Mutating a minibinder against an elongation factor domain

The target was a translation elongation factor EFTu/EF1A C-terminal domain-containing protein from Bacillota.

Target sequence: MYPDIKARIKLNESRKGPVYSGYRPAHKIKNNYLTTGQHQYIGTDKLMPGEETLGTITFISPEHYPQTLTVGQRIEFSEGRTIVGEALVIDIYNELLKKNSSNQAKN

Starting minibinder: SELEEVREQIRIVERHYAELLEEEAEIDRRFAGESSPEAEQAREPISGDLENAGSVRAQLIKRREELEAEEAAAQ

Predicted structure:
Amino acid sequence: MYPDIKARIKLNESRKGPVYSGYRPAHKIKNNYLTTGQHQYIGTDKLMPGEETLGTITFISPEHYPQTLTVGQRIEFSEGRTIVGEALVIDIYNELLKKNSSNQAKN
Amino acid sequence: SELEEVREQIRIVERHYAELLEEEAEIDRRFAGESSPEAEQAREPISGDLENAGSVRAQLIKRREELEAEEAAAQ
């Protein structure tokens, strides 16, 4: 298994109960695009409501939204129509997803 | 095109959904119809995953229909 990104993942305090590594919510990867990503938490196997932890996310179809992510970006994830958390991108392992190199010139 | 990309995304999430159904069946076999708290807790995450994948699929289908309508209107 090859993770696509490393992220700091936060679960909203309003969600009922914890989630565990292997959790596969929908992620808003860009406007009008939801896609499934699988979480793997680092140093723990569960994430309680209101907590955050370091983890990885592996998306099911990253080739369909190349160059969409930057380090520091926040990605909302949801269950149905309810946003249940967000992931702060710390590192992007899958170069396909990386929006132009981090030395983006200030034009 | 965006329409072709959305159509491919639908196929991908449908394959993923089928994989989740197989995982659910494996959990059912492992617990052999047992209704203990452990069995219910094992099933709860996969039930959520199925709903989440279904929601992604539903939203992609809605996007596909929007794009198809736009294409028809531009003829």

Every structure and effect described here was predicted by computer rather than measured.

Round 1 tried H16N in the binder's first helix, where histidine lay against the target's T36 and I60. The variant was predicted to bind more weakly, so the starting design remained the parent, the best design so far. The model found no reliable placement for the variant. Asparagine may be too small and polar to cover that patch as the ring did.

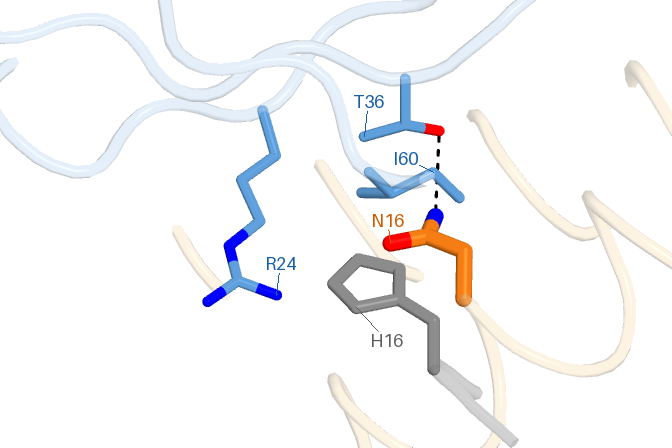
H16N, with the old side chain in gray, the new one in orange and target residues R24, T36 and I60 in blue. The close-ups each come from a single predicted structure, whose polar contacts are dashed; the discussion ignores those that don't recur across predictions.

Round 2 made P45M in the second helix, replacing a proline that had no consistent contact with the target. Predicted binding became much tighter, and this design became the parent. Methionine reached Y20 and G22 in a target loop. It probably helped by covering unused surface, and removing proline may also have steadied the helix.

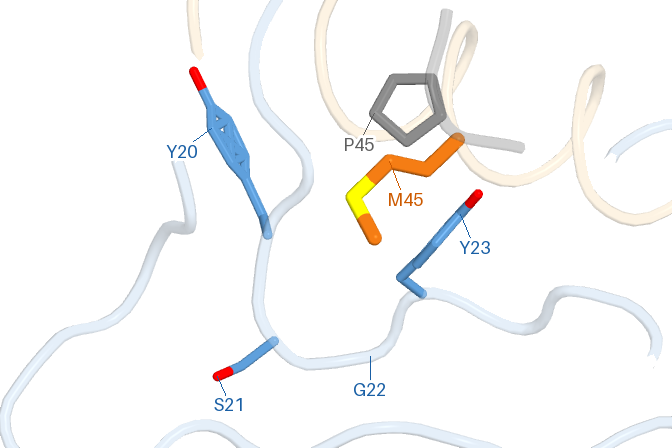
P45M beside target residues Y20, S21, G22 and Y23.

In round 3, N52L changed a second-helix asparagine that rested against E79 on a target strand. The design was predicted to bind far more weakly, and its position on the target was uncertain. Leucine's side chain cannot form hydrogen bonds, which may make it a poor neighbor for this polar site.

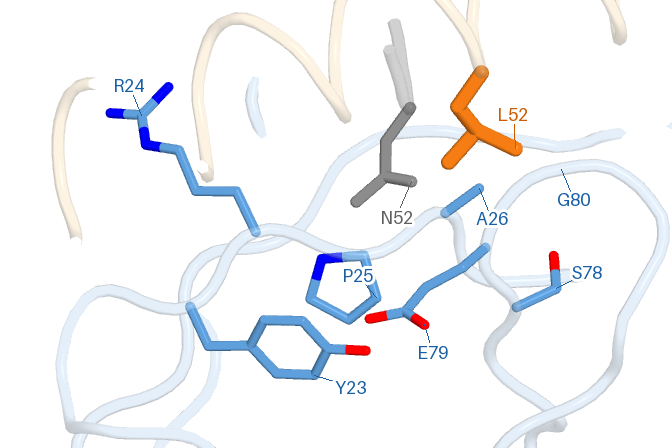
N52L with target residues Y23, R24, P25, A26, S78, E79 and G80.

Round 4 tested E8N, at a first-helix glutamate touching the target's H64. Predicted binding was essentially unchanged, and the parent was kept. Asparagine touched H64 too, suggesting that this contact needed neither glutamate's charge nor its full length.

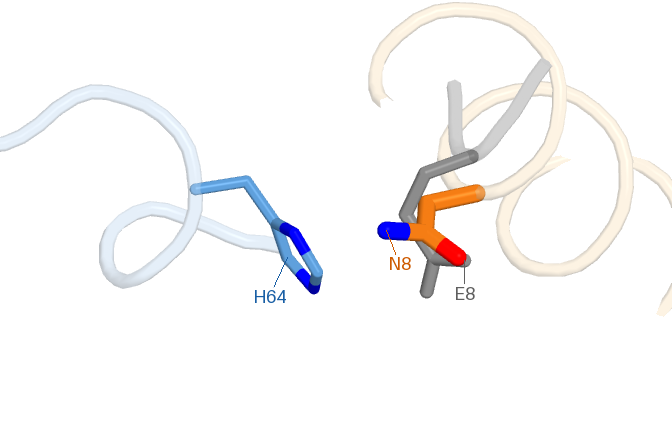
E8N next to the target's H64.

Round 5 introduced E23W in the first helix, where glutamate formed a salt bridge with the target's R24. Much weaker binding was predicted, with no dependable arrangement of the complex. Tryptophan is bulky and neutral, so losing the charge pair was a likely cause.

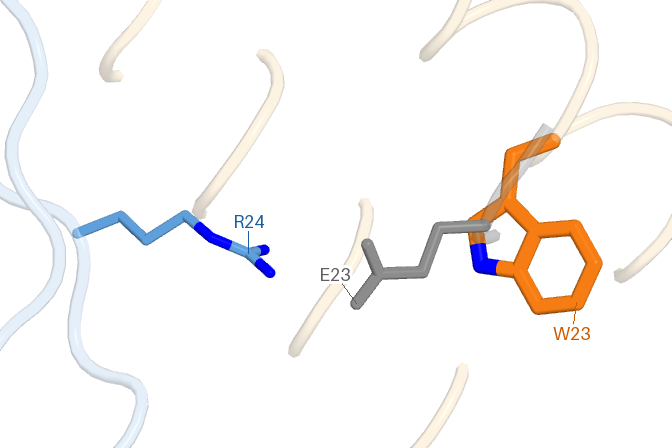
E23W and the target's R24.

Round 6 brought S55R to a second-helix serine lying against the target's G80. This variant was predicted to bind far more weakly than the parent and could not be placed with confidence. Glycine lets a neighboring helix come close to the backbone, which may have left too little room for a long, charged arginine.

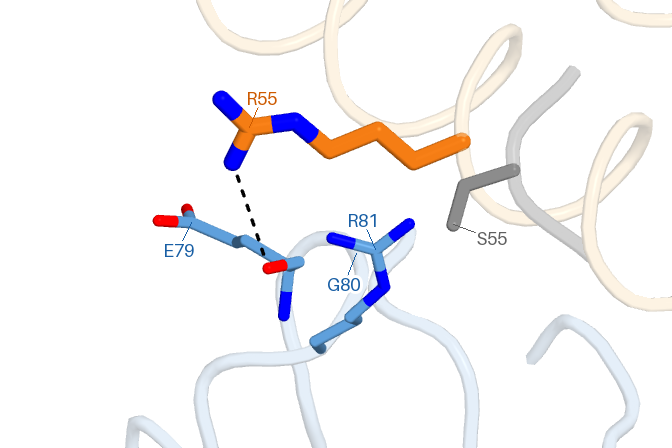
S55R near target residues E79, G80 and R81.

Round 7 returned to the binder's asparagine beside target E79 with N52Y. Modelled binding weakened sharply, and no trustworthy complex emerged. With both leucine and tyrosine faring badly, the site seemed to prefer a small polar side chain.

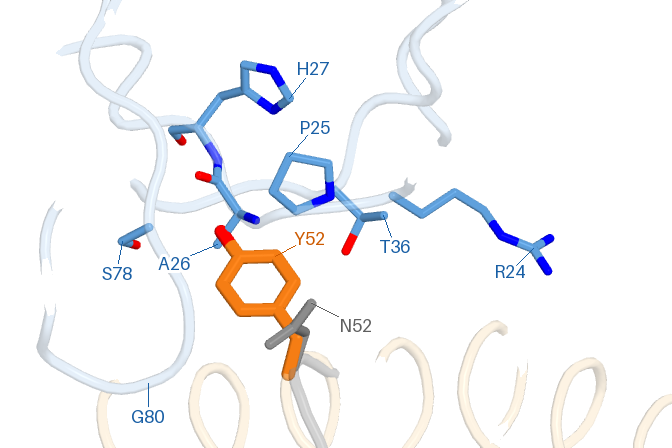
N52Y laid onto the parent's pose, with target residues including R24, P25, A26, S78 and G80.

In round 8, V56W replaced a second-helix valine nestled against the target's A26 and L34. The prediction was for much weaker binding. Tryptophan contacted target L34, T35 and I60 and hydrogen-bonded to the L34 backbone, while binder N52 gained a hydrogen bond to the backbone of target G80. However, position 56 no longer touched A26, and binder Q59 lost L34. The large ring probably disturbed a close fit, at a cost the new bonds could not repay.

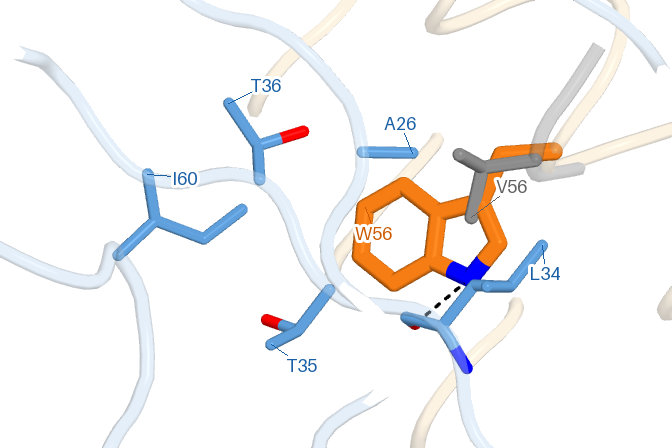
V56W among target residues A26, L34, T35, T36 and I60.

Round 9 tried Q41Y, at a second-helix glutamine that leaned on the target's Y20. The variant was predicted to bind more weakly. Tyrosine still met Y20, but binder V56 lost contact with target L34, so accommodating the ring may have shifted the helix.

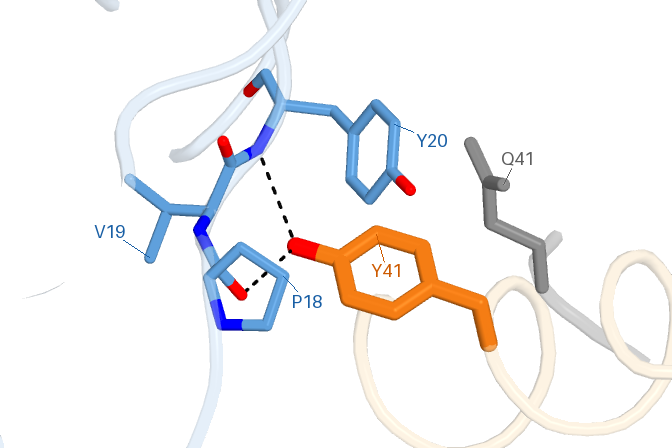
Q41Y with target residues P18, V19 and Y20.

Round 10 made E5L early in the first helix, where glutamate touched the target's Y33. The design was predicted to bind about as tightly as the parent and was not adopted. Leucine only grazed target Y33 and H64, and binder Q9 lost its contact with Y33. The extra hydrophobic surface apparently found little to cover.

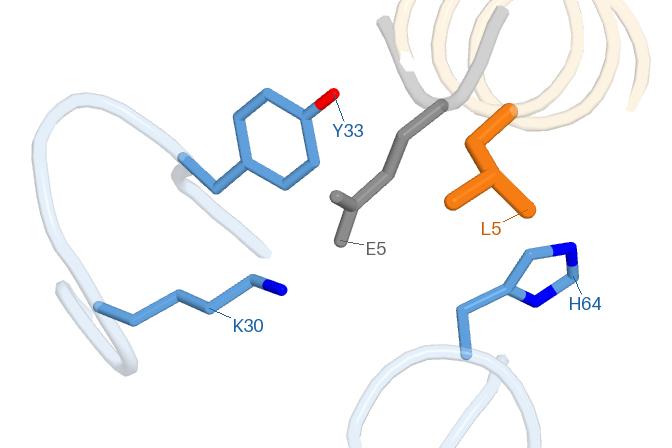
E5L alongside target residues K30, Y33 and H64.

In round 11, Q41W again replaced the binder's glutamine next to target Y20. Predicted binding weakened. Tryptophan kept the Y20 contact and binder N52 gained a hydrogen bond to the backbone of target G80, so the contacts did not explain the drop. Taken with Q41Y, it suggested that a flexible polar side chain suited this position better than an aromatic one.

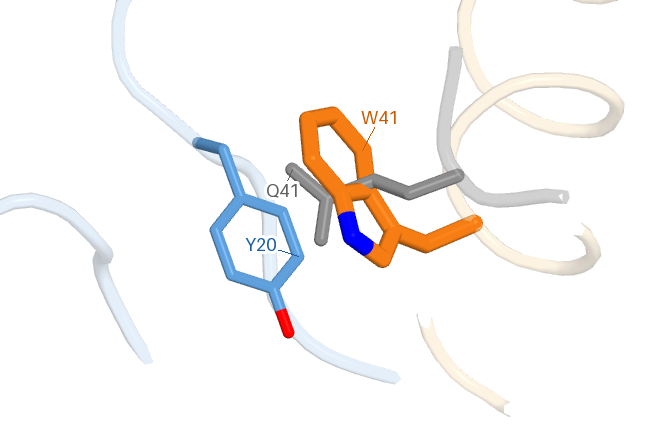
Q41W beside the target's Y20.

Round 12 tested M45Y, at the second-helix methionine lying across target Y20 and G22. This design was predicted to bind much more weakly, and the model could not settle on where it sat. A rigid ring may be unable to follow the loop's surface as methionine can.

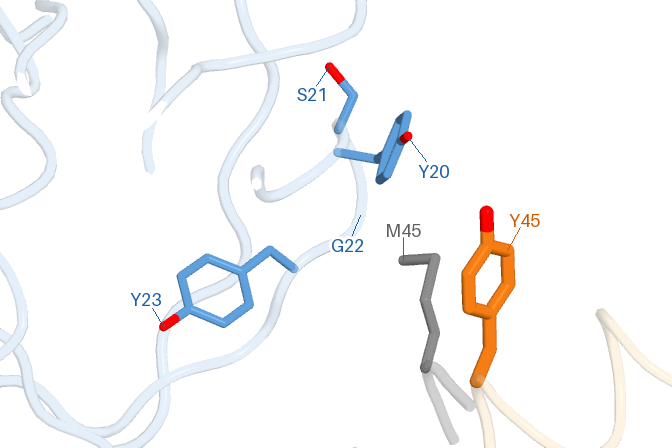
M45Y with target residues Y20, S21, G22 and Y23.

Round 13 used E23D to shorten the binder's salt-bridge partner for target R24 by one carbon. Far weaker binding was predicted, with no reliable bound structure. Since aspartate kept the negative charge, the pairing probably depended on glutamate's reach as well.

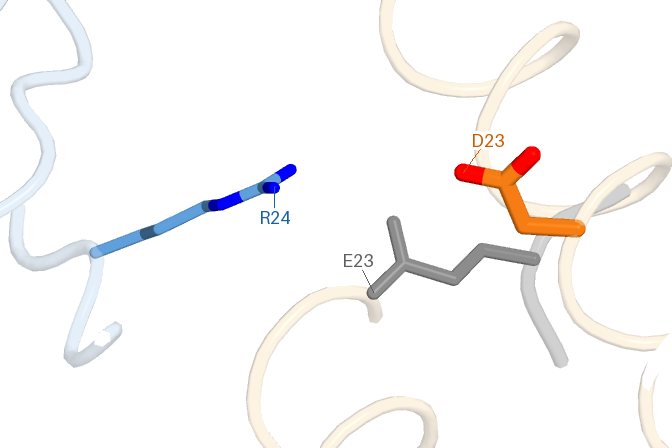
E23D next to the target's R24.

In round 14, S55V changed the binder's serine facing target G80. The variant was predicted to bind more tightly and became the parent. Valine kept the G80 contact, and hydrogen bonds appeared from binder E5 to target H64, and from binder N52 and Q59 to the target backbone at G80 and L34, respectively. A compact nonpolar side chain may have filled the space over the glycine and seated the binder better.

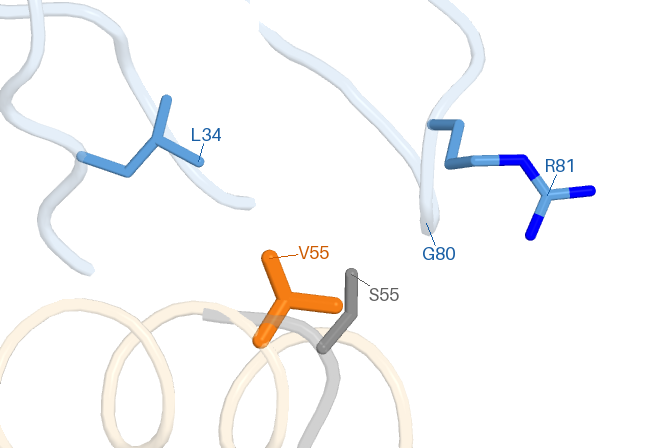
S55V near target residues L34, G80 and R81.

Round 15 made V55N, exchanging that valine against target G80 for a polar amide. Binding was predicted to be weaker, so valine stayed. Asparagine still touched G80, and binder I12 and H16 picked up target H64 and T36, respectively. But the hydrogen bonds from binder E5 to target H64 and binder Q41 to target Y20 disappeared, as did binder N52's contact with target P25. The amide was probably harder to bury in this tight spot.

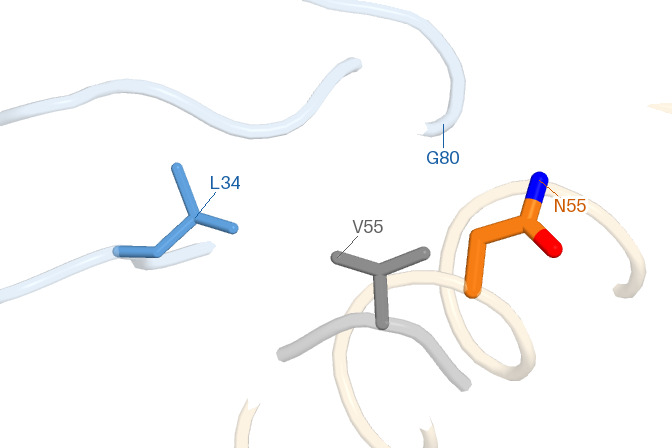
V55N with target residues L34 and G80.

Round 16 tried Q9L in the first helix, where glutamine hydrogen-bonded to the target's Y33 and lay against both Y33 and H64. Tighter binding was predicted, making this the new parent. Leucine sat among target Y33, H64 and Y65, while Y33 gained a hydrogen bond from binder E2 and contacts with binder L60 and R63. A nonpolar side chain seemed to suit this aromatic cluster, enough to outweigh the loss of binder Q41's hydrogen bond to target Y20 and of contacts from binder N52 and V56 to target P25 and T35.

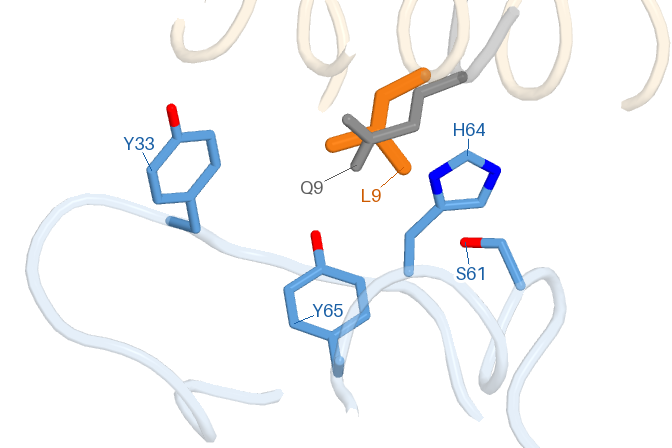
Q9L among target residues Y33, S61, H64 and Y65.

In round 17, M45Q replaced the binder's methionine, which in this parent touched target Y20. Predicted binding held about level, and methionine was retained. Glutamine contacted target Y20 and Y23 and hydrogen-bonded to the Y20 backbone. Binder Q41 regained its bond to Y20, and binder I12 and L20 met target I60 and R24, respectively. The added contacts brought no clear benefit, but the tie suggested that length and flexibility mattered more here than hydrophobicity.

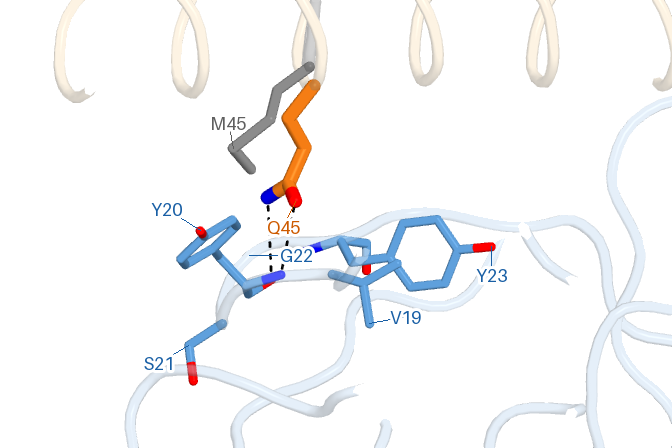
M45Q beside target residues V19, Y20, S21, G22 and Y23.

Round 18 tested V56L, adding one carbon to the binder residue set against target A26 and L34. The variant was predicted to bind far more weakly. Leucine kept only L34, and although binder I12 gained target I60, binder Q59 lost its contacts with target Y33 and L34, including the backbone hydrogen bond. As with tryptophan, a larger side chain seemed to push this part of the helix out of place.

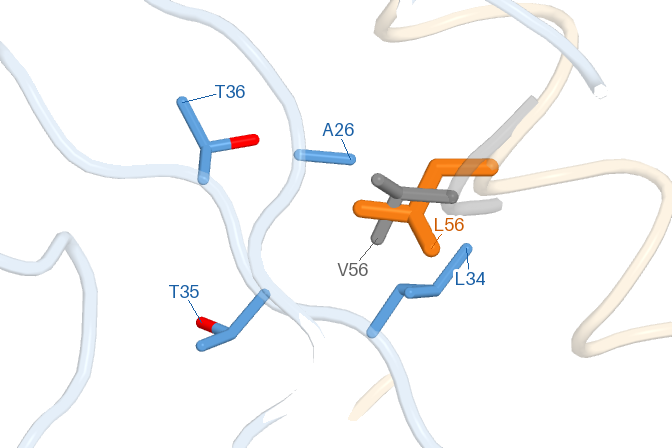
V56L with target residues A26, L34, T35 and T36.

Round 19 made L9H, at the first-helix leucine surrounded by target Y33, H64 and Y65. Predicted binding was much weaker, and the parent stood. Histidine kept those neighbors and hydrogen-bonded to target Y33 and S61, while binder N52 and V56 regained target P25 and T35. Yet binder E2, L60 and R63 all lost their hold on Y33. Like glutamine, histidine may have gained local hydrogen bonding at the expense of a better overall fit around that tyrosine.

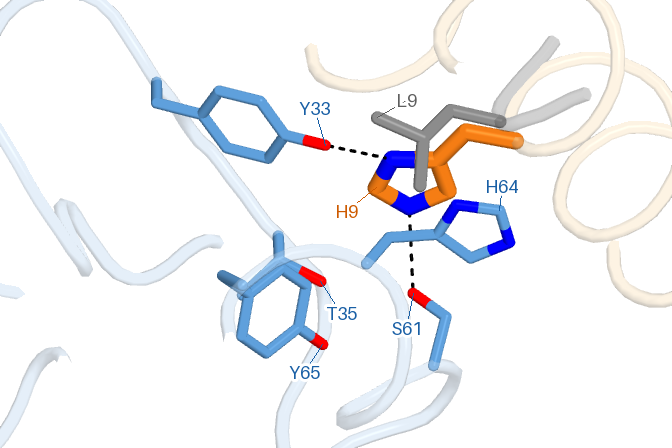
L9H among target residues Y33, T35, S61, H64 and Y65.

The best design overall was P45M+S55V+Q9L, which was predicted to bind far more tightly than the starting design and had a confidently modelled interface.

Final sequence: SELEEVRELIRIVERHYAELLEEEAEIDRRFAGESSPEAEQAREMISGDLENAGVVRAQLIKRREELEAEEAAAQ

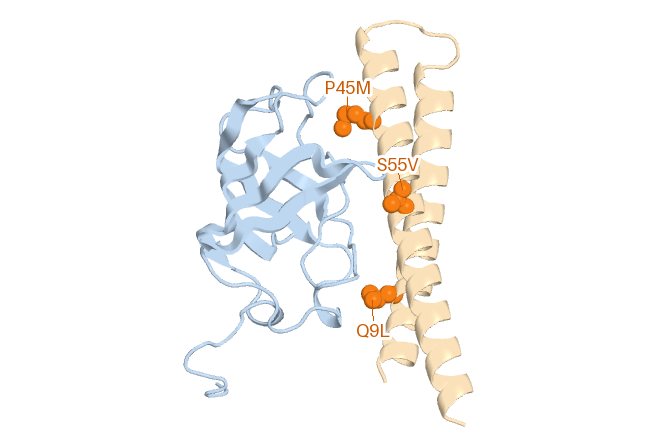
The final complex, with the target in pale blue, the binder in pale orange and the side chains that differ from the start as orange spheres.

Against this target, the predictions favored closely fitted nonpolar side chains at three binder positions: leucine at 9 among target Y33, H64 and Y65, valine at 55 over target G80, and valine at 56 against target A26 and L34. Around them, binder E2, V6, Q59, L60 and R63 gathered on target Y33, with Q59 also bonding to the L34 backbone. Elsewhere, they favored a full-length glutamate at 23, which joined binder D49 in pairing with target R24, along with histidine at 16 by target I60 and a small polar asparagine at 52 by target E79. The target's Y20 was best served by flexible side chains, with glutamine at binder position 41 and methionine or glutamine at 45. Binder positions 5 and 8 each tolerated the one mutation tried.

The predictions argued against aromatic rings at binder positions 41 and 45, extra bulk at 56, leucine or tyrosine at 52, polar residues at 9 and 55, a smaller residue at 16, and shortening the acid at 23 or trading it for a neutral ring. Added hydrogen bonds did not by themselves mean tighter predicted binding, especially when the surrounding packing was lost.